# Nanobody substitutions at an acyl carrier protein interface

The target is an acyl carrier protein from Streptomycetaceae: MDTGTHASTGTDTGTRSAPRTSADPQSGTGPGEAGRAERRTRIRDVAAAVFSADPAAVEAATDFEHDLDADSLLAVEFVVELEKALGVPLEVEQIPRLMSGLDRAYDEIARTAGW

The starting nanobody, numbered sequentially along its chain: QVQLVETGGGLVQPGGSLKLSCAASGSTISSYAVGWYRQAPGKQRELVATMRGGRPLISEDSVKGRFTISRDNAKNTVYLQMNSLKPEDTAVYYCNAIRLSDDGLVYWGQGTQVTVSS

All structures and binding outcomes here come from computational prediction and have not been measured.

## CDR2 and the base of CDR3

Trial 1 applies L57I+R99Y to the starting design, our first reference, and predicted affinity decreases. Neither design settles into a reliable pose, so contacts cannot explain the result.

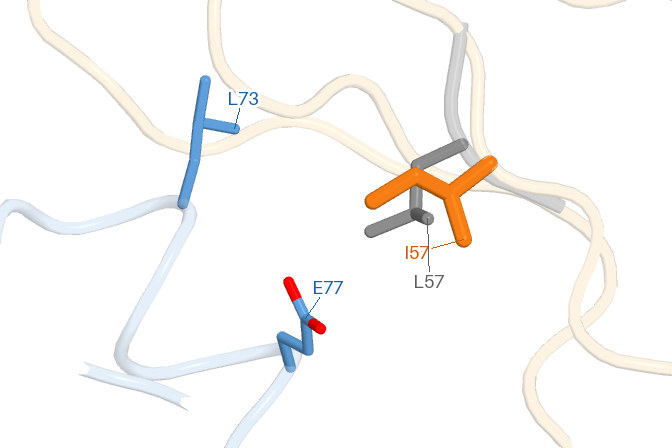
L57I near target Leu73 and Glu77, with the old side chain gray, the new one orange and target residues blue. Throughout, dashed lines are the polar contacts of just the one model drawn; the description keeps to bonds found in a majority of the models.

As for I98S in trial 2, the binder ends up with weaker predicted binding. Serine removes most of a hydrophobic CDR3 side chain, but the pose remains too uncertain to identify a lost contact.

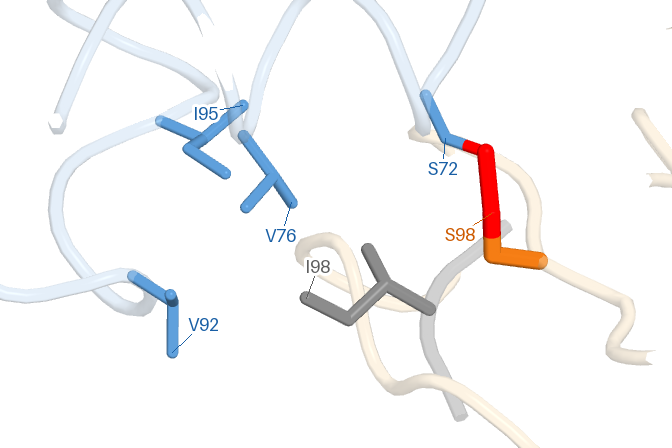
I98S near target Ser72, Val76, Val92 and Ile95.

Trial 3's variant, I98L+G104T, is expected to bind far more tightly and becomes the reference. A defined pose now appears. Binder Leu98 rests against target Ser72 and Ile95 and makes a backbone hydrogen bond to Ser72, while binder Thr104 meets target Pro96. Leucine branches farther from the backbone than isoleucine and may fit better, and threonine offers a side chain where glycine had none. Either could be responsible.

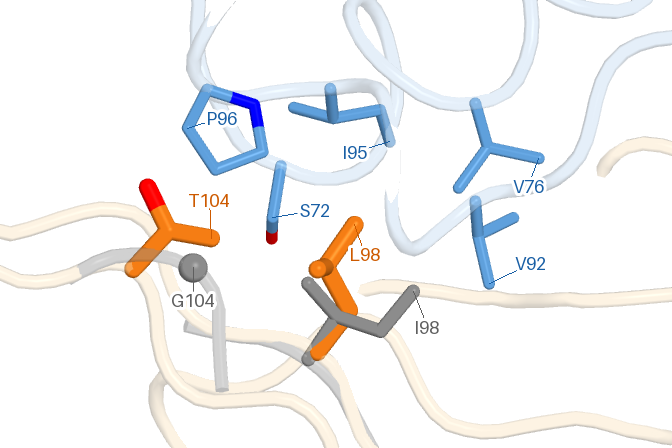
I98L+G104T with target Ser72, Val76, Val92, Ile95 and Pro96.

## CDR1 and CDR3 around target Ser72

I read Y32N, trial 4, as a large predicted loss for binding. Binder Tyr32 only grazes target Ser72, yet with asparagine the pose becomes uncertain. So light a contact hardly explains this; the ring may instead support the binder's own loops.

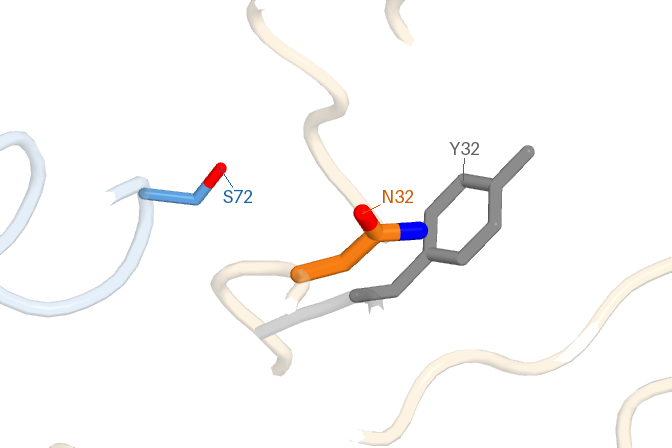
Y32N beside target Ser72.

After A33P in trial 5, the modelled binder holds on far more loosely. Binder Ala33 lies against target Ser72 and forms a backbone hydrogen bond with it. Proline restricts the backbone and has no amide hydrogen to donate, either of which could explain why no dependable pose remains.

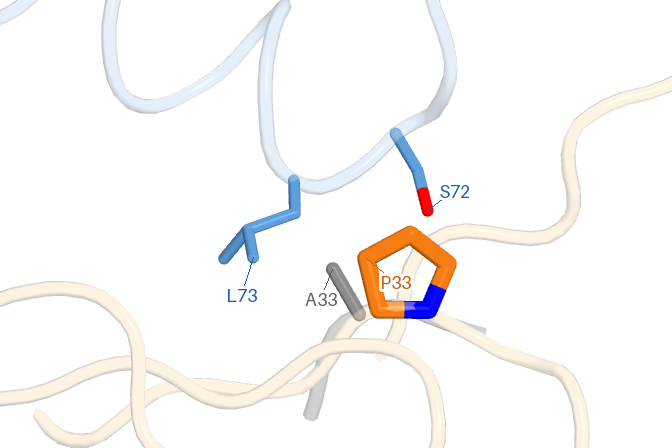
A33P laid onto the earlier design's pose, near target Ser72 and Leu73.

Under Y32R+L98S+T104N, trial 6, the predicted interaction is strongly disfavoured. The pose is no longer defined. The binder gives up its Tyr32 ring again, and polar side chains replace the Leu98 and Thr104 that touched target Ile95 and Pro96. Less nonpolar contact is a plausible cause, though the three effects cannot be separated.

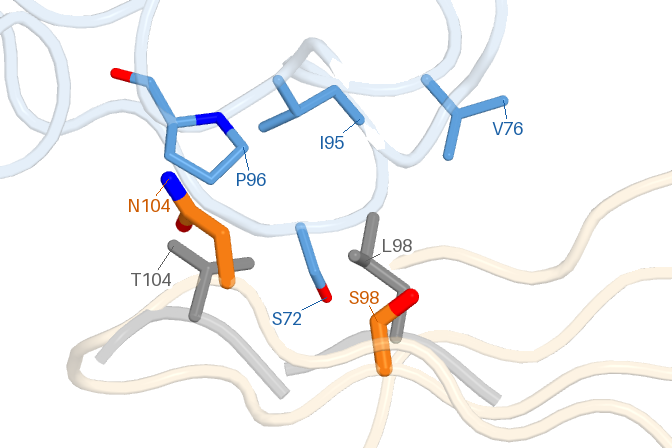
L98S+T104N laid onto the earlier design's pose, near target Ser72, Val76, Ile95 and Pro96.

Predicted affinity falls sharply with S59A+L98F+V106D in trial 7. Again no clear pose emerges. Binder Ser59 only brushes target Val80, and binder Val106 only brushes target Val92 and Glu93. Aspartate could repel that glutamate, and phenylalanine may be too bulky for the space Leu98 fills.

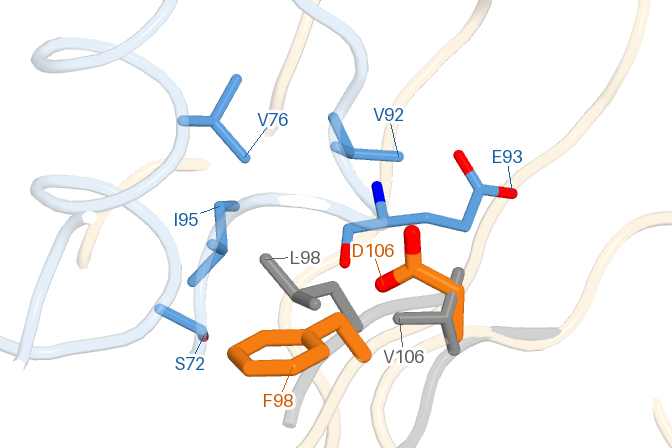
L98F+V106D laid onto the earlier design's pose, near target Ser72, Val76, Val92, Glu93 and Ile95.

## The target's helical face and its acidic edges

With L57F in trial 8, the binder ends up binding far better in the prediction, and this variant becomes the reference. In CDR2, Leu57 touched target Leu73, Val76 and Glu77; Phe57 lies farther along the helix, against Glu77 and Val80. Elsewhere, binder Ser59 gains a backbone hydrogen bond to target Lys84, and binder Leu98 adds target Val76 and Val92, although binder Thr104 leaves target Pro96. The broad ring seems to reseat the binder, bringing more hydrophobic surface together. This gain belongs to a single substitution.

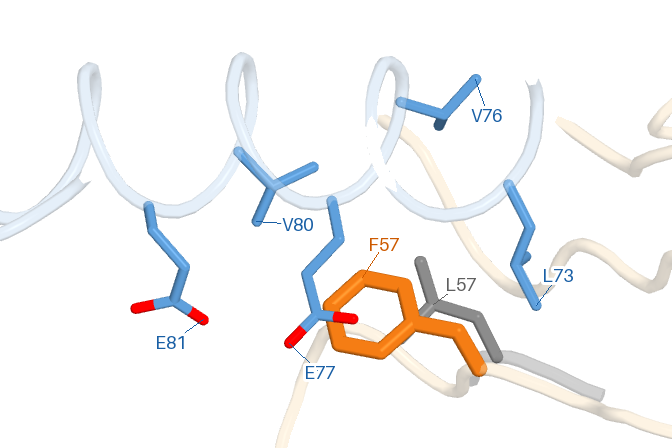
L57F with target Leu73, Val76, Glu77, Val80 and Glu81.

Trial 9's variant, S31D+L98G+L105R, is expected to bind far less tightly than the reference. Its placement is uncertain. Glycine removes the binder side chain that spanned target Ser72, Val76, Val92 and Ile95, probably leaving a gap. Charges also replace binder Ser31, which skimmed target Ser72, and binder Leu105, which leaned on target Glu93 and Pro96, so the blame may be shared.

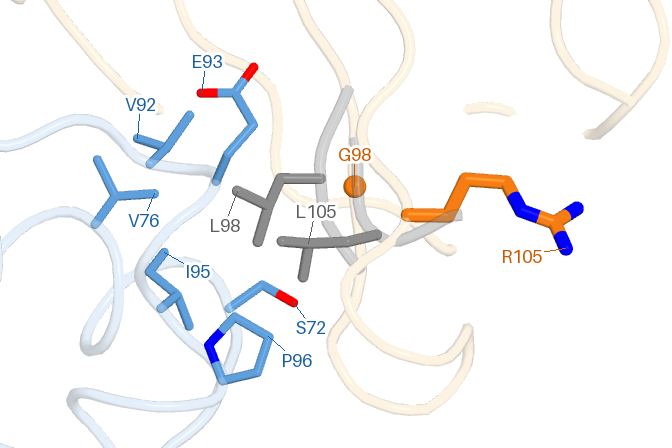
L98G+L105R laid onto the earlier design's pose, near target Ser72, Val76, Val92, Glu93, Ile95 and Pro96.

The way I see it, L100E in trial 10 is a large loss for predicted binding. Binder Leu100 nestles among target Glu65, Asp71, Ser72 and Ala75, whereas the glutamate variant has no reliable pose. A negative charge beside two acidic residues probably brings repulsion, along with the cost of shedding water.

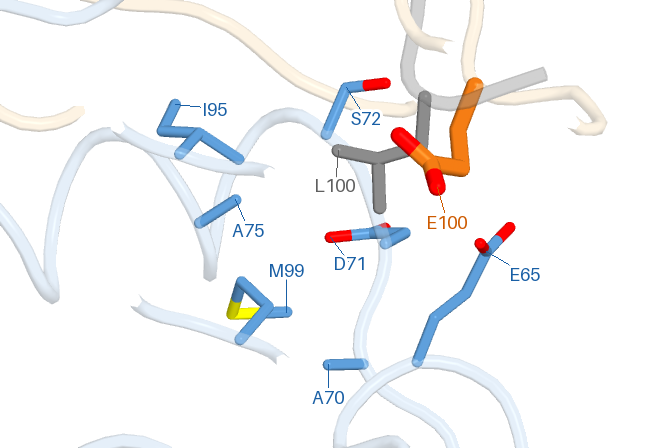
L100E laid onto the earlier design's pose, near target Glu65, Ala70, Asp71, Ser72, Ala75, Ile95 and Met99.

After F57L+V106L in trial 11, the binder is predicted to bind more loosely. Binder Leu57 trades target Val80 for Leu73, and the contacts that binder Ser59 and Leu98 gained in trial 8 disappear. Binder Leu106 adds target Val92 to its Glu93 contact, and binder Thr104 returns to target Pro96, apparently without compensating. The reversal supports the idea that the Phe57 ring sets how the binder sits.

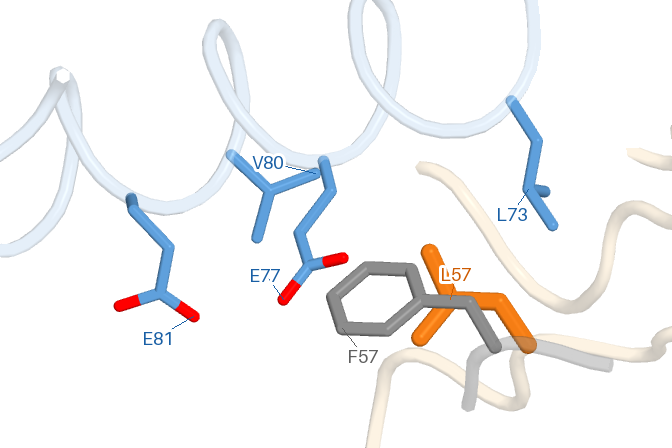
F57L with target Leu73, Glu77, Val80 and Glu81.

Under R52N+R55I+F57R, trial 12, the modelled interaction is heavily disfavoured. Binder Arg52 and Arg55 each form a salt bridge with target Asp71 and lie against target Leu73. Asn52 keeps only the Leu73 contact, and Ile55 has no lasting partner. The new Arg57 pairs with target Glu77 and Glu81, but binder framework residue Tyr37 loses target Val92, and Leu47, also in the framework, loses target Val76 and Val80. New salt bridges do not appear to repay the loss of the old ones and of hydrophobic contact.

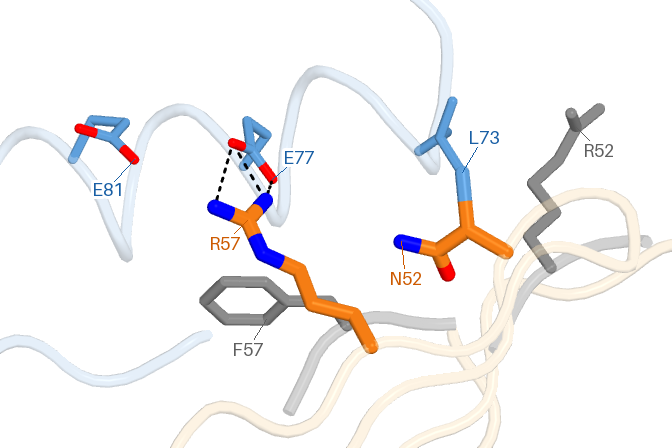
F57R+R52N with the old binder laid onto the new pose, near target Leu73, Glu77 and Glu81.

## Around target Val76, Ile95 and Pro96

Predicted affinity drops steeply following A33V+L105F in trial 13. Both larger residues add a contact: binder Val33 reaches target Leu73 as well as Ser72, and binder Phe105 reaches target Ile95 as well as Glu93 and Pro96. However, binder Leu47 and Thr50 lose target Val76, and binder Phe57 loses target Val80. The extra bulk may prop the binder away from the central helix, so check the whole interface when enlarging a residue.

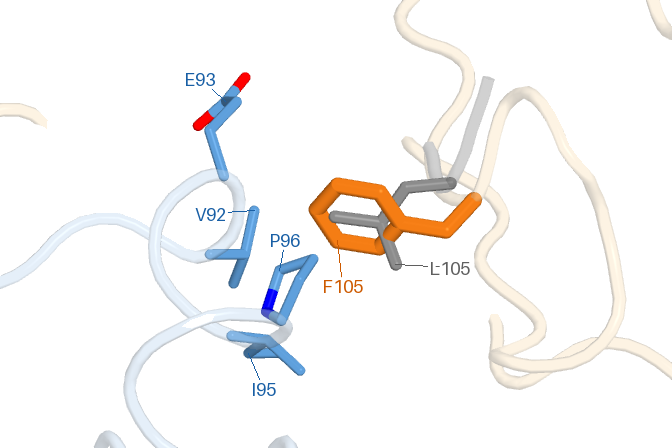
L105F with target Val92, Glu93, Ile95 and Pro96.

As for S31L+F57T+L100E in trial 14, predicted binding ends up far worse. No trustworthy pose is found. Glutamate at binder position 100 was already damaging alone, and threonine removes the ring lying on target Glu77 and Val80. That leaves little to learn about replacing binder Ser31, with its faint contact to target Ser72.

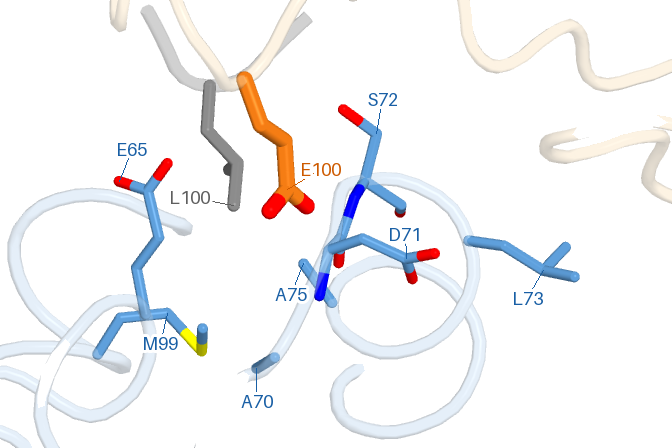
L100E laid onto the earlier design's pose, near target Glu65, Ala70, Asp71, Ser72, Leu73, Ala75 and Met99.

Taken alone in trial 15, T50Y is expected to bind much less tightly than the reference. Binder Thr50 touches target Leu73 and Val76; tyrosine keeps only Val76. Binder Arg52 gains a hydrogen bond to target Ser72 and binder Thr104 regains target Pro96. But binder Leu98 loses target Val76 and Val92, and binder Leu105 loses target Glu93. The ring is probably too large for this central position.

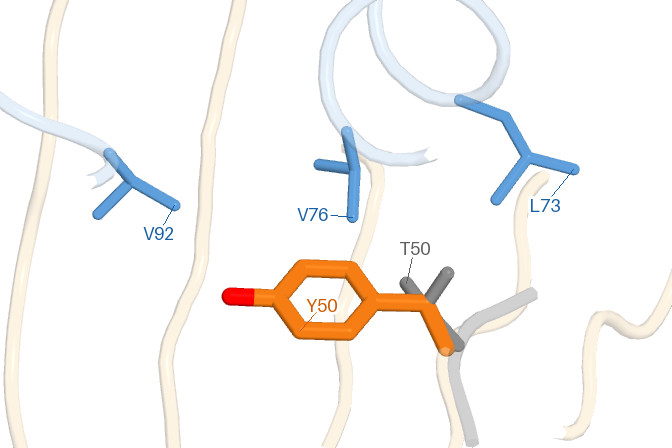
T50Y with target Leu73, Val76 and Val92.

I read P56I+S101G+T104F, trial 16, as a predicted gain for binding, and it becomes the reference. None of the three old residues had a steady target contact, and binder Ile56 still has none. Binder Gly101 makes a backbone hydrogen bond to target Glu65, perhaps helped by glycine's flexibility. Binder Phe104 covers target Ile95 and Pro96, a nonpolar patch suited to a ring. Meanwhile, binder Leu105 loses target Glu93 and Pro96, and binder Val106 loses Glu93. No variant isolates which substitution brings the gain.

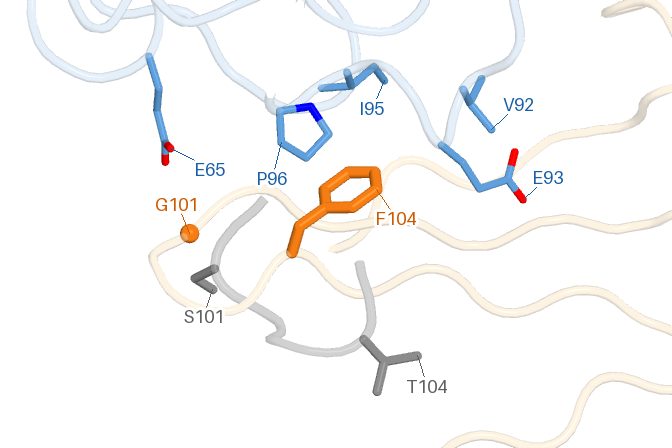
T104F+S101G with the old binder laid onto the new pose, near target Glu65, Val92, Glu93, Ile95 and Pro96.

## What the target wants from a binder

The best design overall comes from trial 16 and differs from the start by P56I+L57F+I98L+S101G+G104F. Its interface is modelled with confidence, and its predicted binding is far better than the starting nanobody's.

Its sequence is: QVQLVETGGGLVQPGGSLKLSCAASGSTISSYAVGWYRQAPGKQRELVATMRGGRIFISEDSVKGRFTISRDNAKNTVYLQMNSLKPEDTAVYYCNALRLGDDFLVYWGQGTQVTVSS

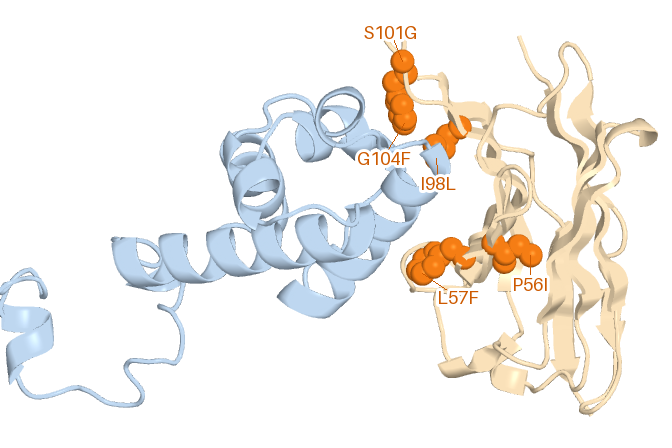
The whole final complex, with the target pale blue, the binder pale orange and the side chains that differ from the start as orange spheres.

The predictions favour well-fitted nonpolar side chains over the target's Val76, Val80, Val92, Ile95 and Pro96. Binder Leu98 occupies the centre, with the aromatic Phe57 and Phe104 on either side. Binder Leu100 fills the niche by target Ser72 and Ala75, and framework Tyr37 and Leu47 extend the cover. Small residues appear to suit binder position 33, against target Ser72, and position 50, against target Val76.

Around this core, the favoured design meets the target's acidic residues with positive charges and hydrogen bonds. Binder Arg52 and Arg55 pair with target Asp71, while the binder's Gly101 backbone, Gln44 and Trp108 bond to target Glu65, Glu83 and Glu93, respectively.

In the binder, the predictions argue against glutamate at 100, proline at 33, tyrosine at 50 and giving up the ring at 32 or 57. Every variant that replaces Leu98 also fares worse, though always alongside other substitutions. Above all, they disfavour adding a local contact at the cost of the fit over target Val76, Val80 and Val92.